Side-chain changes in a minibinder against a nucleotidyltransferase

The target is a nucleotidyltransferase, or possibly one domain of it. Its binding site combines a largely hydrophobic helical surface with neighbouring strands and loops that carry both nonpolar and acidic side chains.

Target sequence: MSRASTPRSVTVLETVRQRRADIARIASKHGARDVYVFGSVARGDARSDSDIDFLVTMDGGRSLLDLGGLWMDLEALLERKVDVVTRGGLAPRLRDRIEADAVPLL

Starting sequence of the 77-residue minibinder: SEEPEKVLERAKEYGLLKIKSGKKAKKIAKRLVKDLIKEGVIKEESKKDYLQAFQALARQNRLIRKEAGEEPEEEEQ

On the target, Leu64, Leu65, Leu67, Gly68, Trp71 and Met72 line the helical surface, while Phe38 and Val85 lie near the acidic Asp51, Asp53 and Asp83. Each trial is compared with the parent sequence, the best design up to that point. All structures and binding outcomes here are computed predictions, with no affinity measurements behind them.

Trial 1 combines Gln52Ile and Ala56Gln in the binder's third helix, and predicted binding is far weaker. In the parent sequence, Gln52 hydrogen-bonds to the backbone of target Gly68 and rests against Gly68, Trp71 and Met72, while Ala56 sits against target Leu67 and Trp71. The variant cannot be placed reliably on the target. A lost hydrogen bond and crowding at position 56 are both plausible causes, but their effects cannot be separated.

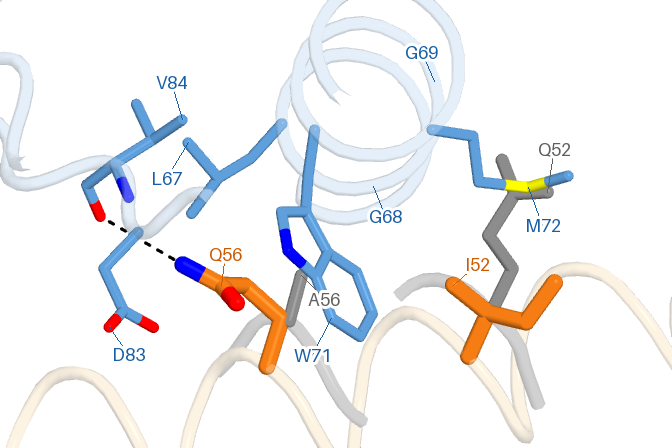
Gln52Ile and Ala56Gln, with old side chains in gray, new ones in orange, and target residues including Leu67, Gly68, Trp71 and Met72 in blue. Here and below, any dashes link polar atoms that lie close in one sampled model; the text goes by what most predictions agree on, which may be fewer bonds.

Trial 2 makes Gln52Phe alone, which greatly weakens predicted binding. No dependable bound arrangement emerges. A phenyl ring cannot replace glutamine's hydrogen bond to target Gly68, and it may be too bulky and rigid to lie so close to the target helix.

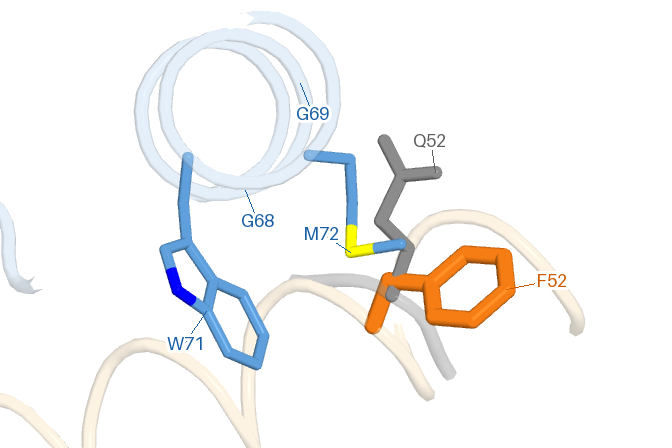
Gln52Phe beside target Gly68, Gly69, Trp71 and Met72.

In trial 3, Gln60Asp in helix 3 gives much weaker predicted binding. Gln60 lies against target Val85 and hydrogen-bonds to the backbone of Thr86, whereas the variant's placement is uncertain. Aspartate is shorter, lacks the amide donor and would bring negative charge near target Asp83, any of which could contribute.

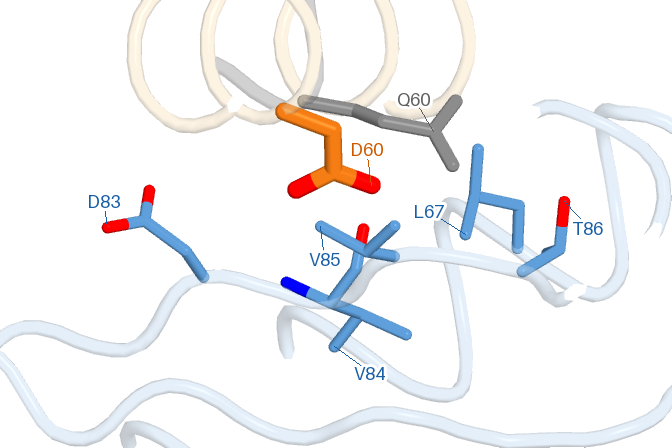
Gln60Asp, overlaid on the parent's pose, near target Asp83, Val85 and Thr86.

Trial 4 introduces Leu63Val in helix 3, and predicted binding is stronger. Leucine touches target Phe38, Asp53, Asp83 and Val85, and valine keeps all of these except Asp53. Binder Ile64 also loses contact with target Val85. The shorter side chain may preserve the useful nonpolar packing without pressing a hydrocarbon against the Asp53 carboxylate. Val63 enters the parent sequence.

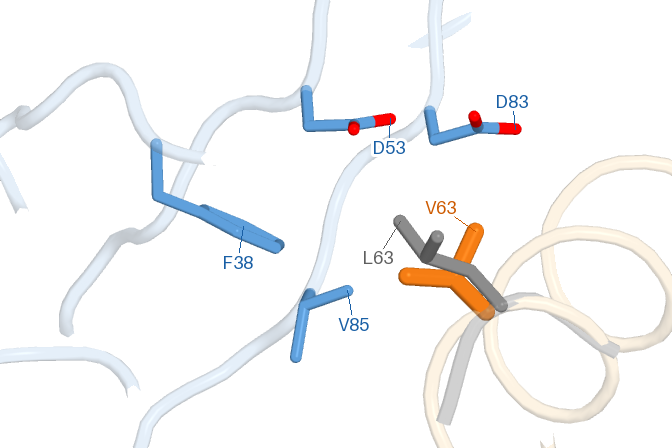
Leu63Val among target Phe38, Asp53, Asp83 and Val85.

Ala68Leu, further along helix 3, weakens predicted binding in trial 5. Alanine only grazes target Leu94 and Arg97. Leucine settles against Leu94, and binder Ile64 now reaches that residue too. These added contacts do not explain the loss, and the parent sequence keeps alanine.

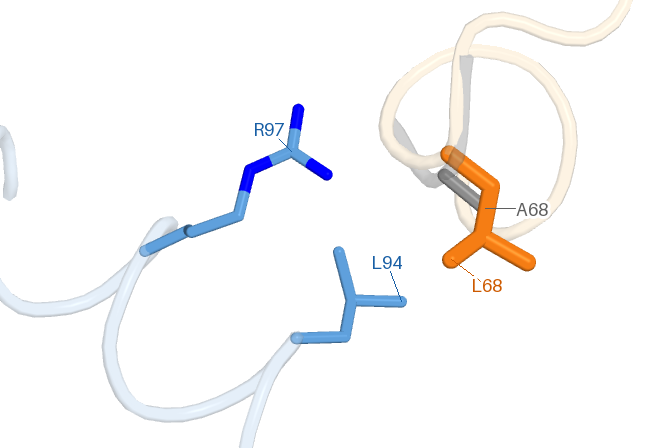
Ala68Leu near target Leu94 and Arg97.

Trial 6 tests Ala56Asp, and modelled binding is far weaker. Alanine's methyl group fits against target Leu67 and Trp71, but the aspartate variant has no well-defined position on the target. Burying a carboxylate here would probably strip away its water without offering a polar partner in return.

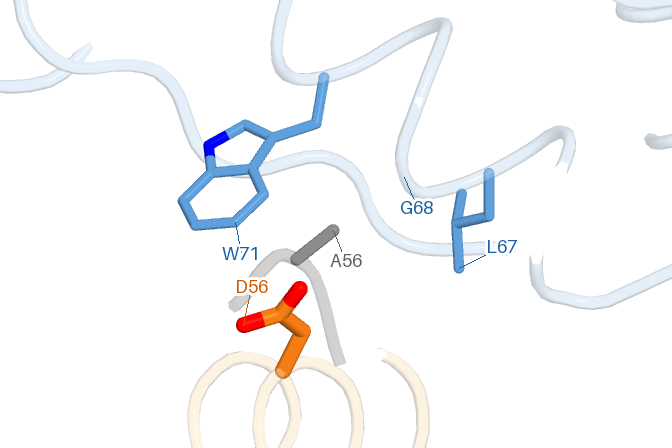
Ala56Asp beside target Leu67, Gly68 and Trp71.

With Ala53Tyr in helix 3, trial 7 shows a large drop in predicted binding. Ala53 nestles against target Leu64 and Leu65, and the variant yields no trustworthy complex. The helices probably approach too closely here to admit an aromatic ring.

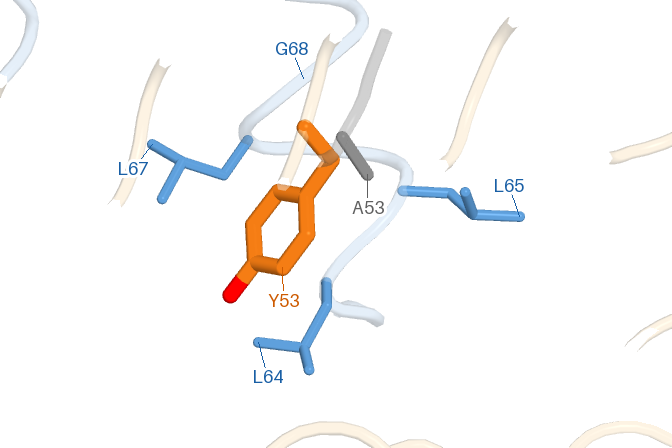
Ala53Tyr with target Leu64, Leu65, Leu67 and Gly68.

Trial 8 makes Tyr50Phe in helix 3 and leaves predicted binding about the same. Either ring lies against target Leu65, suggesting that the hydroxyl contributes little. Binder Ile64 regains its contact with target Val85 without evident benefit. The parent sequence retains Tyr50.

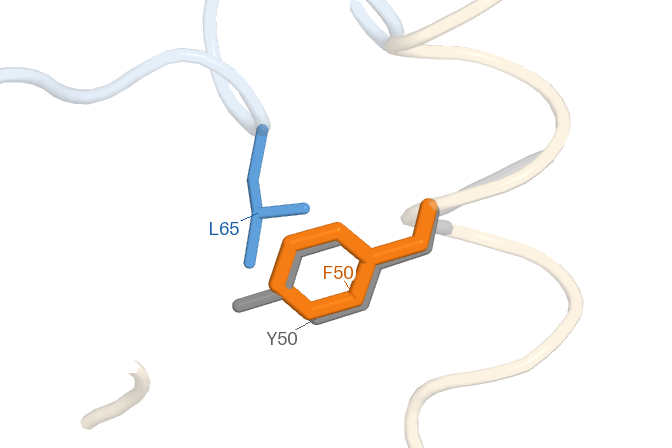
Tyr50Phe next to target Leu65.

Trial 9 places Pro4Glu in helix 1, and predicted binding strengthens. Proline has no consistent contact with the target, whereas glutamate touches target Ser63 and hydrogen-bonds to the backbone of Leu64. Backbone NH groups at the start of a helix often lack partners, so a carboxylate plausibly suits this spot. Glu4 is carried forward with Val63.

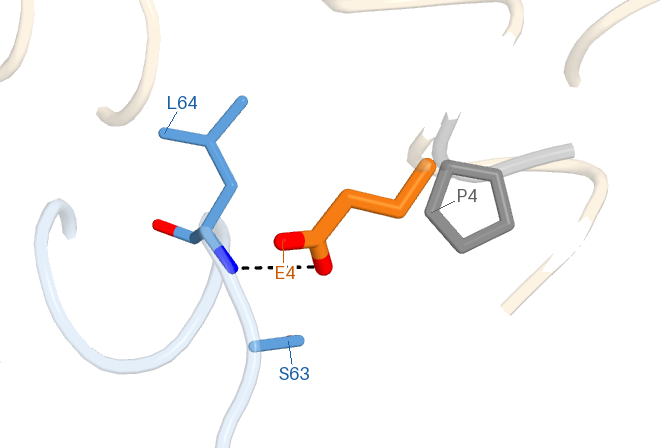
Pro4Glu beside target Ser63 and Leu64.

Trial 10 pairs Glu4His with Gln52Phe, giving far weaker predicted binding. Histidine still touches target Ser63 but loses the hydrogen bond to Leu64. Gln52 contacts target Gly68 and Met72 in this parent, and phenylalanine adds Trp71. Both mutations may contribute, although trial 2 shows that Gln52Phe can be damaging by itself.

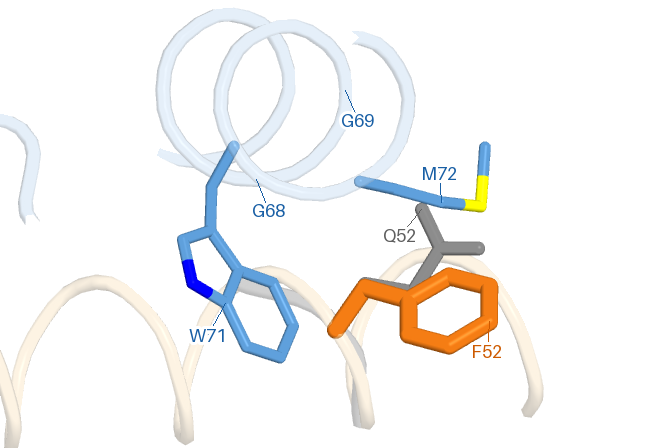
Gln52Phe with target Gly68, Gly69, Trp71 and Met72.

In trial 11, Leu57Ile in helix 3 makes computed binding weaker. Leucine presses against target Leu64, while isoleucine only brushes Leu64 and Leu67. Binder Glu4 trades its backbone hydrogen bond to target Leu64 for a bond to Ser63 and contact with Leu65, and binder Leu8 gains contact with Leu64. Moving the side chain's branch point appears to spoil a close fit.

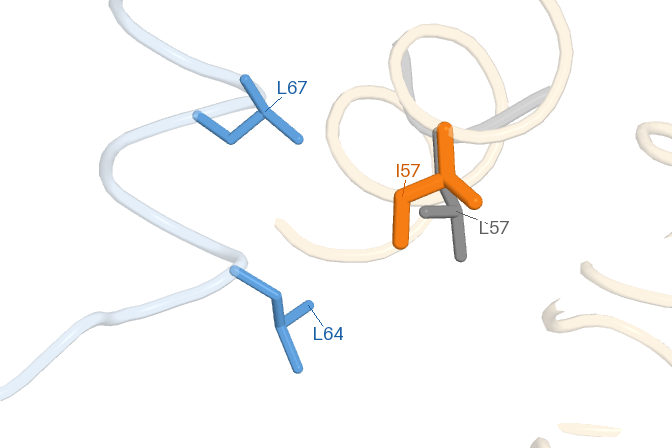
Leu57Ile near target Leu64 and Leu67.

Trial 12 combines Arg59Phe and Lys66Arg in helix 3, and predicted binding is stronger. Arg59 forms salt bridges with target Asp51 and Asp83, hydrogen-bonds to the Val82 backbone, and lies against Trp71 and the like-charged Lys81. Phenylalanine keeps only the Trp71 contact. At position 66, lysine has no steady partner, but arginine forms a salt bridge with target Asp53. Aromatic packing, relief of repulsion and the new ion pair may together outweigh the lost polar bonds, though this trial cannot apportion the gain. Both mutations join the parent sequence.

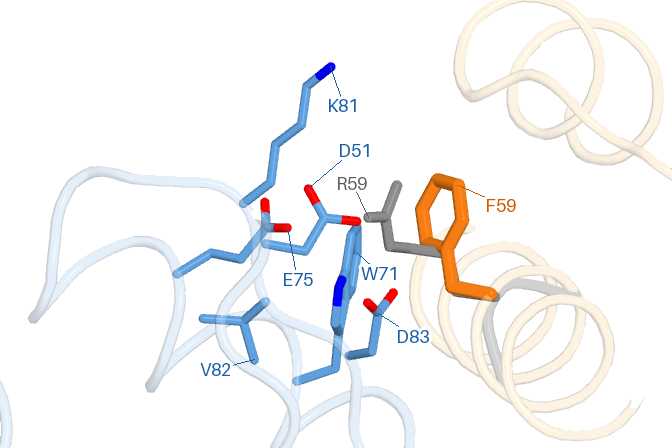
Arg59Phe among target residues including Asp51, Trp71, Lys81 and Asp83.

Leu57Phe, in trial 13, sharply weakens predicted binding. The ring still contacts target Leu64, and binder Ile64 gains contact with Val85. As in trial 11, binder Glu4 loses its hydrogen bond to target Leu64 and engages Ser63 and Leu65 instead. This shared shift suggests that the shape of residue 57 helps set how the binder sits on the target helix.

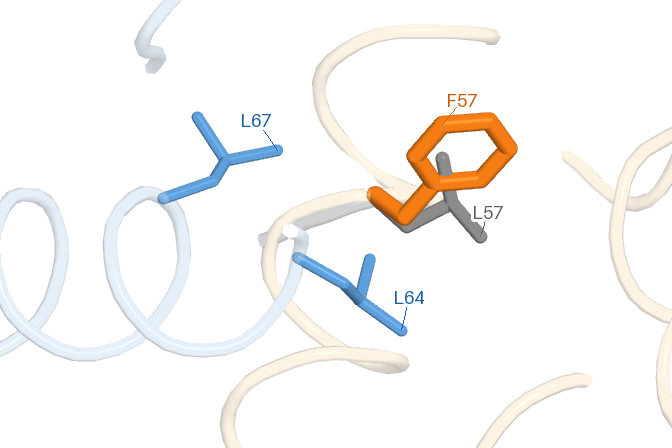
Leu57Phe beside target Leu64 and Leu67.

Trial 14 joins Ala53Val to the reversion Phe59Arg, and binding is predicted to be weaker. Valine keeps alanine's contacts with target Leu64 and Leu65, and Arg59 recovers its salt bridges and backbone hydrogen bond. However, binder Arg62 loses its salt bridge with target Asp51. Binder Phe54 and Ala56 also lose contact with target Leu64 and Leu67 respectively, although binder Leu8 reaches Leu64. Valine may nudge the helices apart, or the two arginines may compete for Asp51.

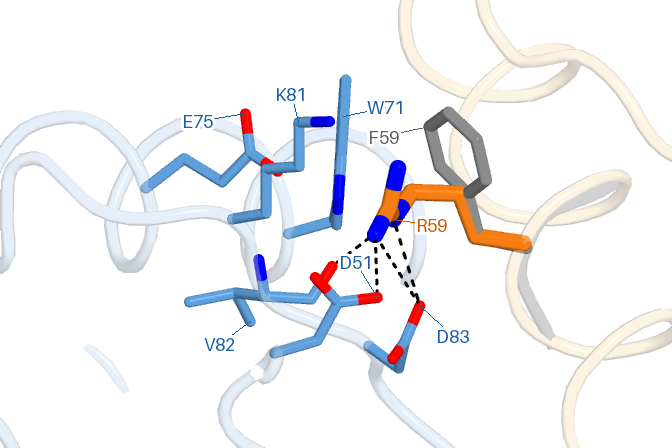
Phe59Arg near target residues including Asp51, Trp71, Val82 and Asp83.

In trial 15, Glu4Ser with Phe59Tyr weakens modelled binding. Serine, probably too short to reach, loses the hydrogen bond to target Leu64 and finds no lasting replacement. Tyrosine lies against target Trp71 as phenylalanine does. The contacts point toward position 4, but a cost from the tyrosine hydroxyl cannot be excluded.

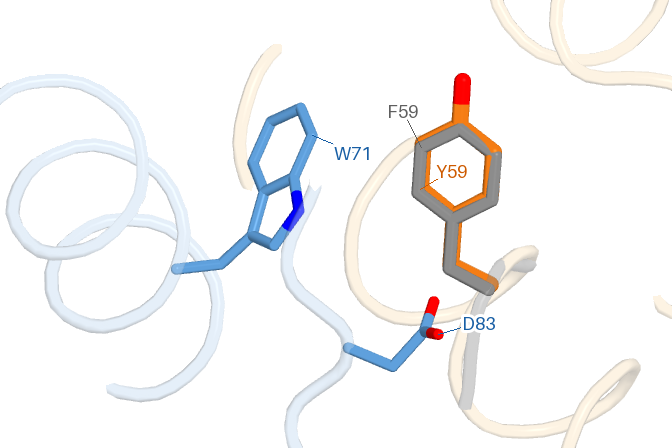
Phe59Tyr beside target Trp71 and Asp83.

Trial 16 makes Ala53Trp and Arg66Asn together, and predicted binding falls steeply. The variant has no reliable bound structure. Tryptophan probably overfills alanine's space against target Leu64 and Leu65, as inferred for tyrosine, and neutral asparagine cannot keep the salt bridge with target Asp53. The share of each is unknown.

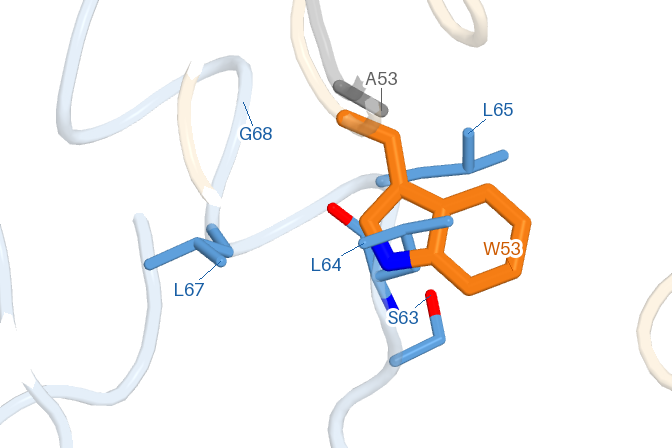
Ala53Trp, overlaid on the parent's pose, near target Leu64, Leu65, Leu67 and Gly68.

Trial 17 tests Glu4Val alone, with far weaker predicted binding as the result. Valine touches target Ser63 and Leu65, but its side chain cannot hydrogen-bond to the Leu64 backbone. Elsewhere, binder Glu67 comes close to the like-charged target Asp53. Together with the proline, histidine and serine variants, this suggests that position 4 helps through its hydrogen bond more than through simple contact.

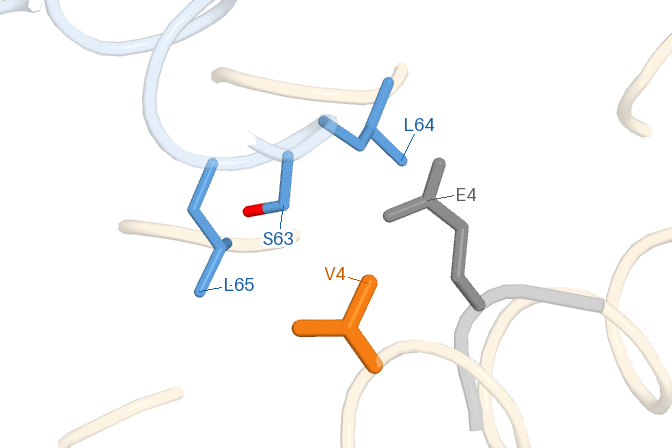
Glu4Val next to target Ser63, Leu64 and Leu65.

Arg62Met and Arg66Glu, both in helix 3, make predicted binding much weaker in trial 18. In the parent sequence these arginines pair with target Asp51 and Asp53 respectively, and the variant cannot be positioned with confidence. Removing both positive charges and adding a negative one probably turns attraction to the acidic patch into repulsion, though neither mutation is tested alone.

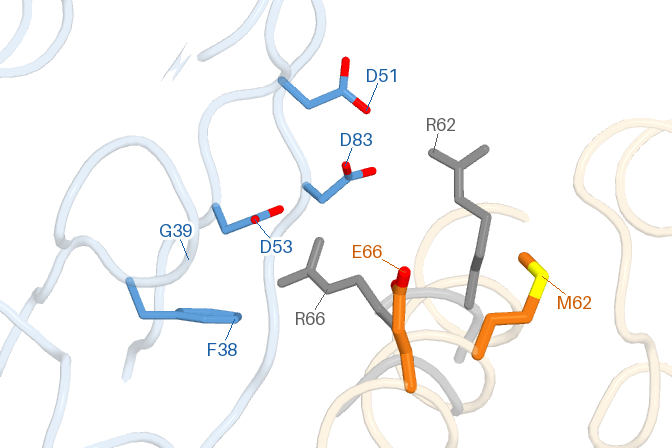
Arg62Met and Arg66Glu near target Phe38, Asp51, Asp53 and Asp83.

The best design overall is that of trial 12, which carries Pro4Glu, Arg59Phe, Leu63Val and Lys66Arg. Its predicted binding is far stronger than that of the starting design, and its interface is modelled with confidence.

Final sequence: SEEEEKVLERAKEYGLLKIKSGKKAKKIAKRLVKDLIKEGVIKEESKKDYLQAFQALAFQNRVIRREAGEEPEEEEQ

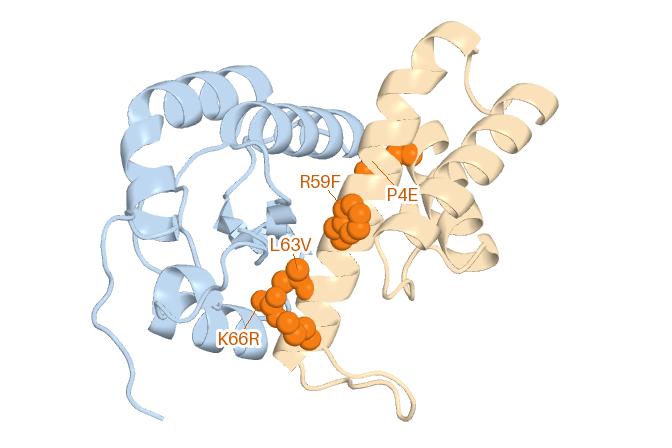
The whole final complex, with the target in pale blue, the binder in pale orange and side chains that differ from the start as orange spheres.

The predictions favor a binder whose third helix carries most of the interface, supported from helix 1 by a glutamate at position 4 that hydrogen-bonds to the backbone of target Leu64. Against the target's hydrophobic helix, they favor small alanines at 53 and 56, leucine at 57 and glutamine at 52, with either tyrosine or phenylalanine at 50. Over the strands, they favor glutamine at 60 to hydrogen-bond with target Thr86, and a compact valine at 63 against Phe38 and Val85. Phenylalanine at 59, against target Trp71, does well in combination with arginines at 62 and 66 that pair with Asp51 and Asp53.

The same predictions argue against large rings at binder positions 52, 53 and 57, isoleucine at 57, leucine at 68, aspartate at 56 or 60, and loss of the positive charges facing the acidic patch. At this site, matching shape and charge appears to matter more than adding contacts.